# Edits to a minibinder against a DP-EP family protein

The target is a DP-EP family protein from Alteromonadaceae, possibly a single domain of it.

Target sequence: MTTTPPNYNYDVTVDANGAFTITPIDGAPDSPITVSVPNTTITYTLTDNTASNMVFVSPEISDDPNGDLTWQVTNNGKSIVITDSDASKEDHICVKLVAAFVSPDPQIKNDPL

Starting binder: MVRIFINGKEATLLKTEELKDQTSYYVRYYDKELGEEVIYTAFSFKKYPKPMAYYEDDEGNQFFAKNVKIIQ

Predicted complex (target, then binder):
């Protein structure tokens, strides 16, 4: 029998100046997030108040010397999921989110320069 | 002329989009493991020094290149 790892969810609003506001959802902890259960997930999702053509891209992860954190951008770029595979000896883990504007026009795939 | 390298190999520039705080480059890249050409979106940011690039699957999942270099 295994204990179900926690899923922490956060809403992220990026304003016109590029400032991030991160809001915990359903009692998720304030930063810095302490992880003590293996395979805990941390999900950040861009809110509807964020520009519709903005997506998460590669984050910057610090204080992960053992390489226990993995991440994946999902939900058409609107979410990023961070998974901690082994938290038995982890200190606080800091993640710097990065977002970028993208073109909504798919014709780039089919219309080379 | 801008040259863009994905995982150490030069990709073909298809389109450039200049924005206030970033420049986006759309490039064609032959991925040997996939056995096909894919379109990467590469980024150069005004306020963040690390360039990055990814391609996207049909579900909107992004797969980031290990190494990206943008040379002007």
């Amino acid at each position: 029998m295994t204990t179900t790892p926690p899923n922490y969810n956060y809403d992220v609003t990026v304003d016109a100046n590029g400032a991030f506001t991160i809001t915990p959802i359903d009692g998720a902890p304030d930063s810095p997030i302490t992880v003590s259960v293996p395979n805990t997930t941390i999900t950040y999702t861009l809110t509807d108040n964020t520009a519709s053509n903005m997506v998460f891209v590669s984050p910057e992860i610090s204080d992960d010397p053992n390489g226990d954190l993995t991440w994946q951008v999902t939900n058409n770029g609107k979410s990023i999921v961070i998974t901690d595979s082994d938290a038995s000896k982890e200190d606080h883990i800091c993640v710097k989110l990065v977002a970028a504007f993208v073109s909504p026009d798919p014709q780039i795939k089919n219309d080379p320069l | 002329m801008v040259r863009i390298f994905i995982n150490g190999k030069e990709a073909t520039l298809l389109k450039t989009e200049e924005l206030k705080d970033q420049t986006s480059y759309y490039v064609r890249y032959y991925d040997k493991e996939l056995g096909e050409e894919v379109i990467y979106t590469a980024f150069s940011f005004k306020k963040y020094p690390k360039p990055m690039a990814y391609y996207e699957d049909d579900e909107g999942n992004q797969f980031f290149a290990k190494n990206v270099k943008i040379i002007q």

All structures and binding effects here are computed rather than measured, and may be mistaken.

Mutant 1. Predicted annotation for E56->F with E59->M: affinity-reducing relative to the template, the best binder so far and initially the starting one. Both binder glutamates only graze target N76, and the mutant has no reliable docked structure. Hydrophobic replacements may suit this polar loop poorly, although such faint contacts explain little.

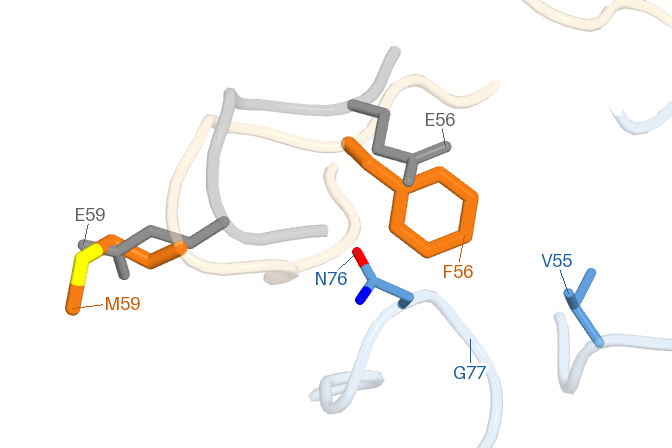
E56->F and E59->M near target V55, N76 and G77, with old side chains gray, new ones orange and target residues blue. Each close-up shows one of several predicted models, with close polar atoms joined by dashes; the text follows the consensus of the predictions, so the two can differ.

Mutant 2. Following E17->D and G60->S, the modelled complex shows impaired binding. In the template, binder strand residues E17 and G60 lie just within reach of target S103 and N76, respectively. The mutant cannot be placed with confidence, and neither the shorter acid nor the loss of glycine can be singled out.

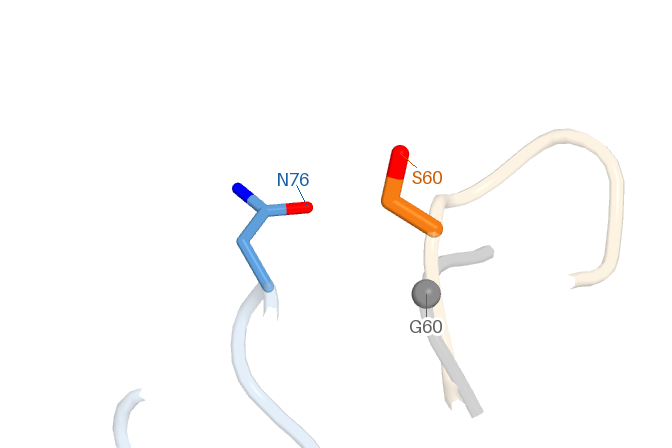
G60->S beside target N76.

Mutant 3. The predicted effect of G60->P on binding is strongly negative. No dependable binding mode emerges, which the glycine's marginal contact with target N76 does not explain. Proline restricts the backbone and lacks an amide hydrogen, so it may distort the binder's sixth strand.

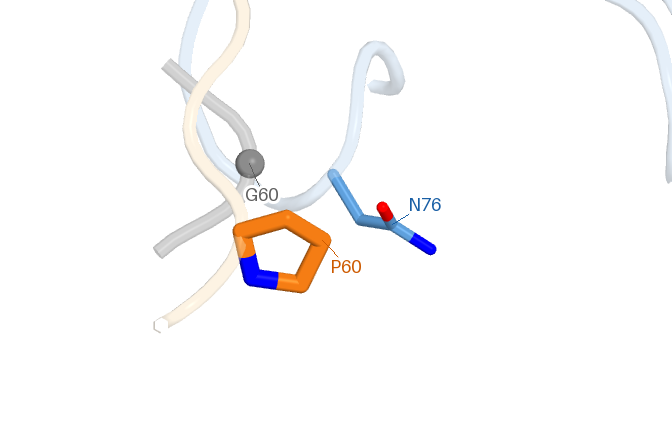
G60->P beside target N76.

Mutant 4. F45->I with Y48->W is predicted to bind worse. Binder F45 originally rests on target A100, and the loop residue Y48 on target E60 and V98. The mutant's placement is uncertain. Both positions stay largely hydrophobic, so altered shape at either is a plausible cause.

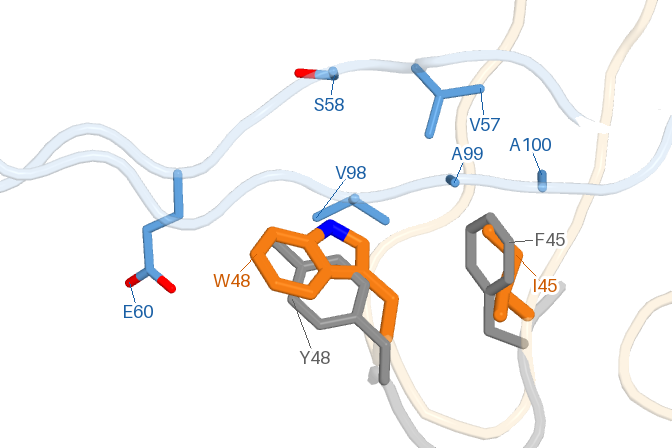
Y48->W and F45->I near target E60, V98 and A100.

Mutant 5. Computed annotation for F43->V: affinity-reducing. From the binder's fourth strand, F43 covers a hydrophobic patch of target V57, A100 and V102. With valine, no trustworthy complex is obtained. Its short, beta-branched side chain probably cannot reach far enough toward that patch.

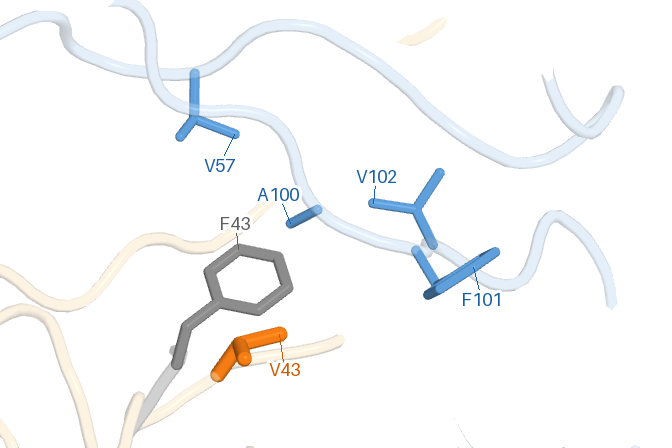
F43->V facing target V57, A100 and V102.

Mutant 6. Following F64->V, the complex is expected to show impaired binding. Binder F64, on the sixth strand, nestles among target V57, S58, W71 and V73, whereas the mutant has no well-defined position. Valine likely offers too little surface to span this mostly nonpolar site.

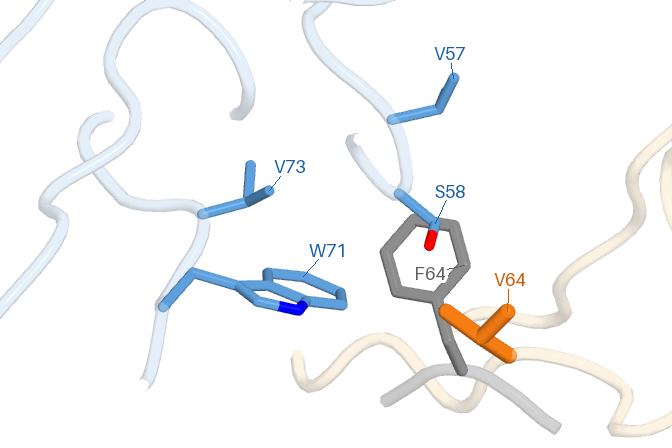
F64->V among target V57, S58, W71 and V73.

Mutant 7. The modelled effect of Y48->W with E56->M on binding is about neutral. Binder W48 gives up tyrosine's contact with target V98 and only brushes target E60, while M56 settles against target N76. Binder G60 and N61 gain hydrogen bonds to target N76 and T74, but L14 leaves target L113. Gains and losses may cancel, and the template is unchanged. Tryptophan's tolerance here hints that F45->I is the costlier edit in mutant 4.

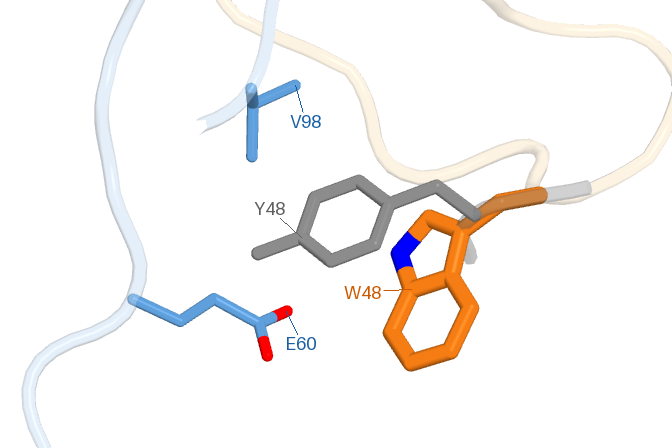
Y48->W near target E60 and V98.

Mutant 8. For Q22->I with Q62->M, the predicted call is worse. Binder Q22, on the third strand, lies against target A100 and F101 and hydrogen-bonds to the latter's backbone. Binder Q62, on the sixth, skims target V55, F56, V73 and G77. The mutant docks without confidence, and the cause cannot be assigned to either edit.

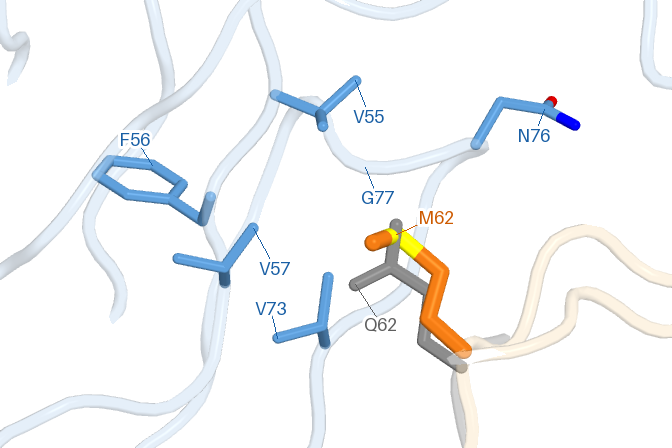
Q62->M near target V55, F56, V73 and G77.

Mutant 9. Predicted annotation for M52->L: affinity-reducing. Binder M52 extends from the fifth strand onto the target loop at V57 and S58. Leucine yields no credible arrangement despite similar hydrophobicity, suggesting that this site prefers a longer, more flexible side chain.

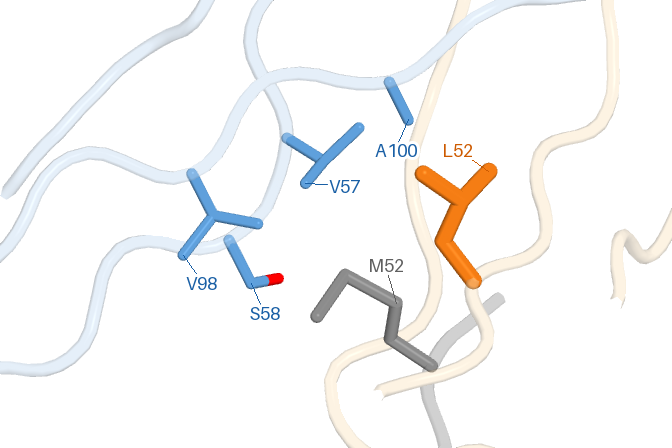
M52->L near target V57 and S58.

Mutant 10. Following Q22->K and F64->R, the modelled complex shows severely impaired binding. Contacts of binder Q22 with target A100 and F101, and of F64 around target W71, give way to an unresolved interface. Both edits put charge beside nonpolar surface, which is probably costly, especially in the site F64 fills.

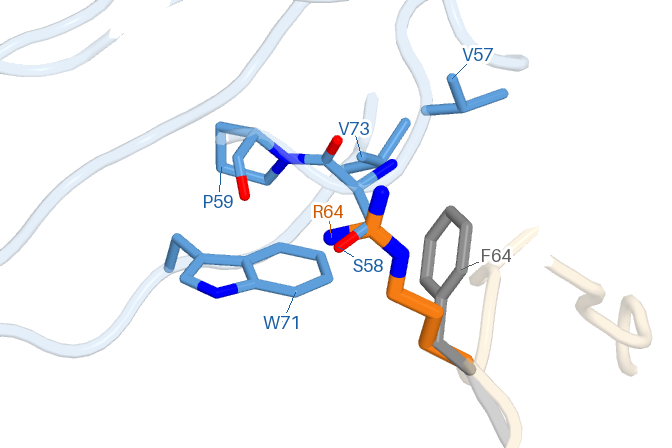
F64->R, laid onto the earlier design's pose, near target V57, W71 and V73.

Mutant 11. The predicted effect of M52->R on binding is positive. Arginine keeps methionine's contacts with target V57 and S58, reaches target V98, hydrogen-bonds to the target S58 backbone and forms a salt bridge with target E60. Its aliphatic stem and charged tip appear to match this mixed surface. Elsewhere, binder Q62 gains a hydrogen bond to the target G77 backbone, and L14 loses target L113. This mutant becomes the template.

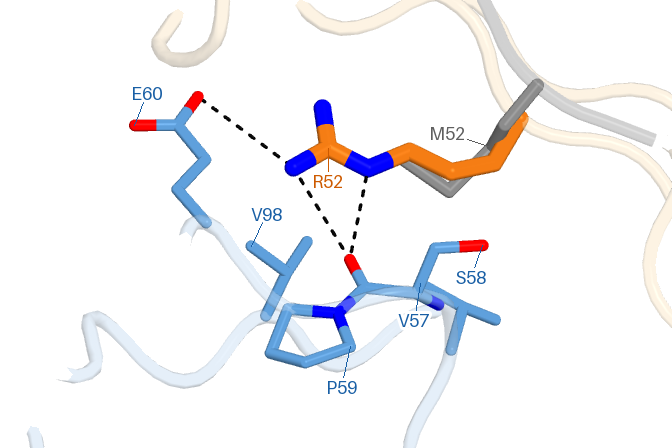
M52->R near target V57, S58, E60 and V98.

Mutant 12. F45->L with Q62->L is predicted to bind better. Binder L45 retains target A100 but loses target V98. Binder L62 trades glutamine's contact with target N76 and hydrogen bond to target G77 for packing against target V73 and G77, while its backbone hydrogen-bonds to target Q72 and V73. Binder L19 shifts from target F101 to V102, and K20 replaces Q22 against target F101. Closer strand pairing may underlie the gain, though neither edit is isolated. Both enter the template.

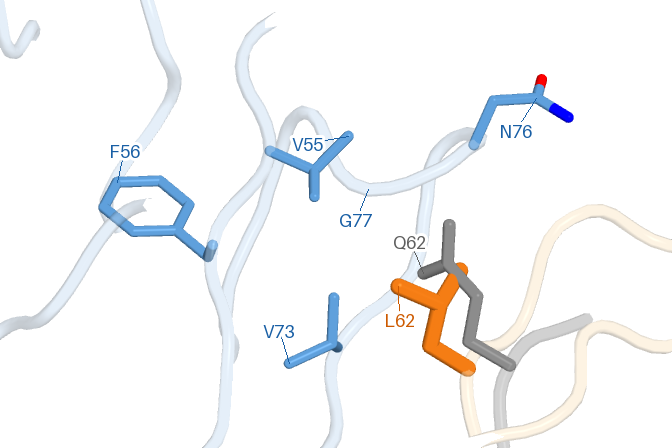
Q62->L near target V73, N76 and G77.

Mutant 13. Computed annotation for F64->T: strongly affinity-reducing. The binder's ring again starts among target V57, S58, W71 and V73, and its removal leaves no convincing complex. Threonine is both small and polar. Together with the valine and arginine mutants, this suggests a need for a large hydrophobic group.

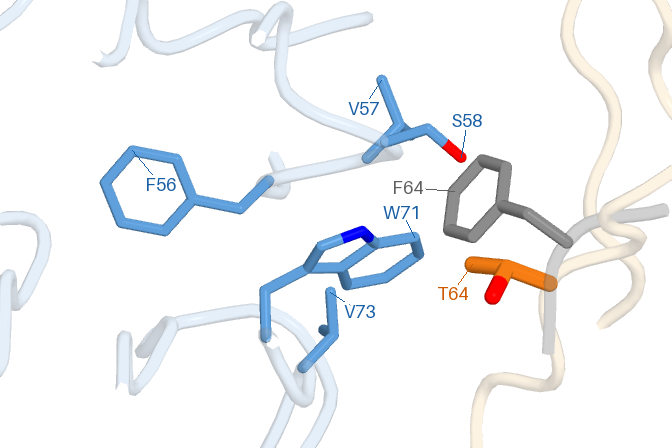
F64->T among target V57, S58, W71 and V73.

Mutant 14. Following G60->A and L62->A, the predicted complex shows greatly impaired binding. Binder G60 pairs through its backbone with target N75 and N76, but A60 scarcely meets N76. Binder A62 keeps the hydrogen bond to target Q72 while losing target V73 and G77, and E56 loses its bond to target N76. The strand pairing seems to loosen, through the added methyl, the shortened side chain or both.

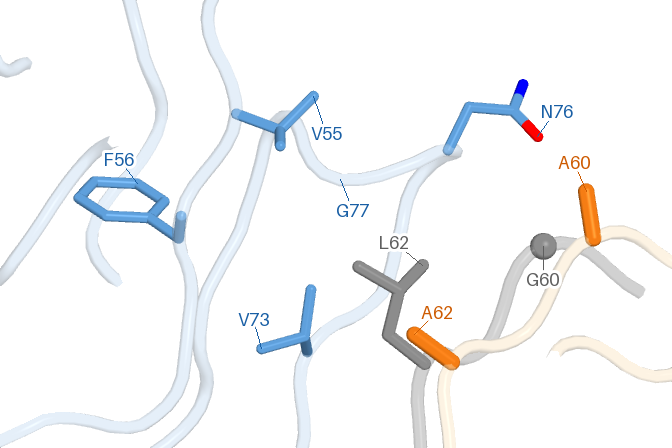
L62->A and G60->A near target V73, N76 and G77.

Mutant 15. The expected effect of F43->L on binding is positive. By now binder F43 contacts only target V57, and leucine does the same, plausibly preserving reach that valine lacks. Binder L19 and Q22 return to target F101, while the contacts of L19, K20 and L45 with target V102, F101 and A100, respectively, lapse. These exchanges do not clearly explain the gain. L43 joins the template.

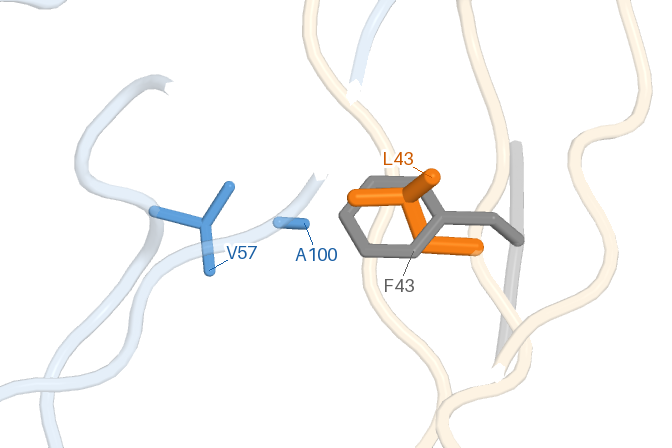
F43->L near target V57 and A100.

Mutant 16. For Q22->F with E56->R, the modelled call is much worse. Binder F22 still meets target F101 but cannot make glutamine's hydrogen bond to its backbone, and R56 loses glutamate's bond to target N76. Binder L43 also leaves target V57, and N61 releases target T74. Added bulk or charge reversal could be responsible.

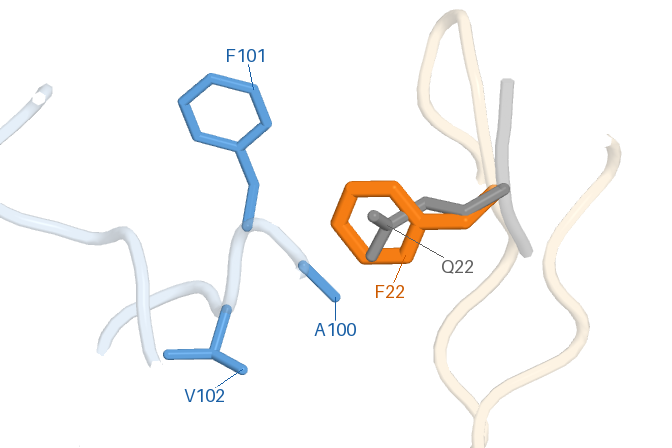
Q22->F near target A100, F101 and V102.

Mutant 17. Predicted annotation for Q22->E with R52->S: strongly affinity-reducing. Binder E22 preserves glutamine's interactions with target F101 and adds target A100. Binder S52 hardly reaches target V57 and S58, forfeiting arginine's hydrogen bonds to target S58 and salt bridge with target E60. Among other shifts, binder Y48 gains a hydrogen bond to target E60 and N61 loses its bond to target T74. The contacts implicate position 52, although the edits are not separated.

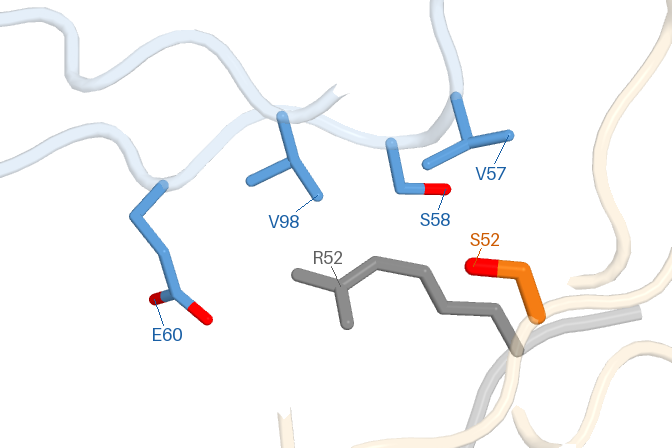
R52->S near target V57, S58, E60 and V98.

Mutant 18. Following L43->N and L62->R, the computed complex shows sharply impaired binding. In the template, binder L43 touches target V57 and L62 lies on target V73 and G77. The mutant has no reliable orientation. Each edit brings a polar group to a valine, probably sacrificing hydrophobic packing.

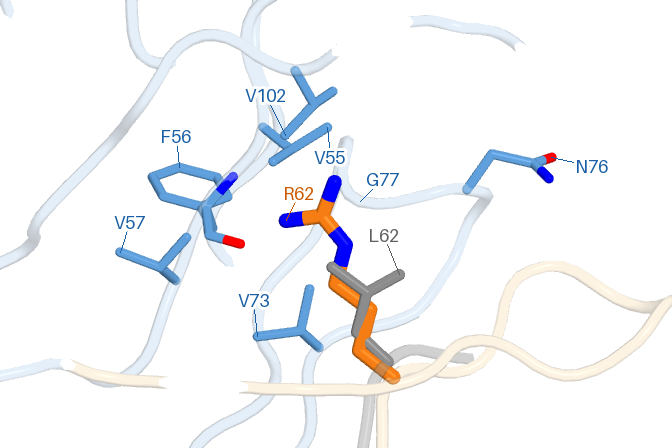
L62->R, laid onto the earlier design's pose, near target V55, V73 and G77.

Mutant 19. The predicted effect of Q22->V with Y48->V on binding is positive. Binder V22 stays against target F101 without the hydrogen bond, and V48 largely withdraws from tyrosine's contacts with target E60, K96 and V98. Binder L19 gains target V102, and K20 meets target F101 and hydrogen-bonds to the target A16 backbone, while L43 loses target V57. Smaller side chains may let the binder's second strand settle closer, but neither edit can be credited alone. Both are retained.

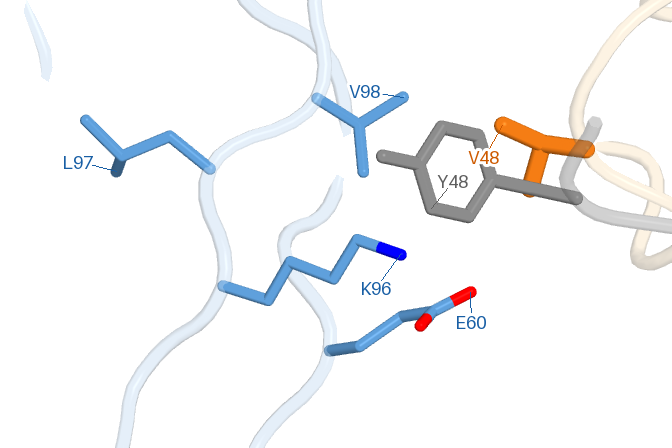
Y48->V near target E60, K96 and V98.

Mutant 19 is the best design overall, carrying Q22->V, F43->L, F45->L, Y48->V, M52->R and Q62->L. Its interface is modelled with confidence, and it is predicted to bind far better than the starting binder.

Final binder: MVRIFINGKEATLLKTEELKDVTSYYVRYYDKELGEEVIYTALSLKKVPKPRAYYEDDEGNLFFAKNVKIIQ

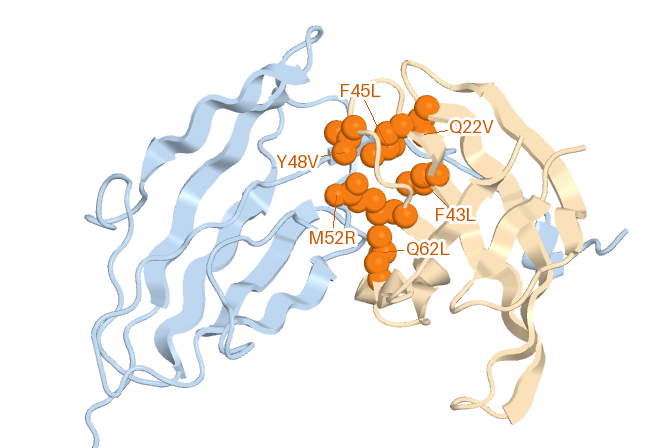
The final complex, with the target pale blue, the binder pale orange and side chains that differ from the start as orange spheres.

For this target, the predictions favor a large hydrophobic ring at binder position 64, against target V57, S58, W71 and V73. On the same binder strand, they favor glycine at 60 and leucine at 62, which pair with the target backbone between Q72 and N76, alongside a hydrogen bond from binder E56 to target N76. Position 52 favors arginine, which covers target V57 and V98 and hydrogen-bonds to target S58; its salt bridge with target E60 is absent from the final model.

Hydrophobic binder residues L19 and V22 suit target F101, while K15, Y26 and I39 gather around target I108, though of these only position 22 is varied. Aromatic rings appear dispensable at binder positions 43, 45 and 48, where leucine, leucine and valine serve. The predictions disfavor small residues at 64, valine at 43, leucine at 52 and proline at 60. With less certainty, since the evidence comes from paired edits, they also disfavor other replacements of G60, serine at 52, alanine at 62, asparagine at 43, and arginine at 62 or 64.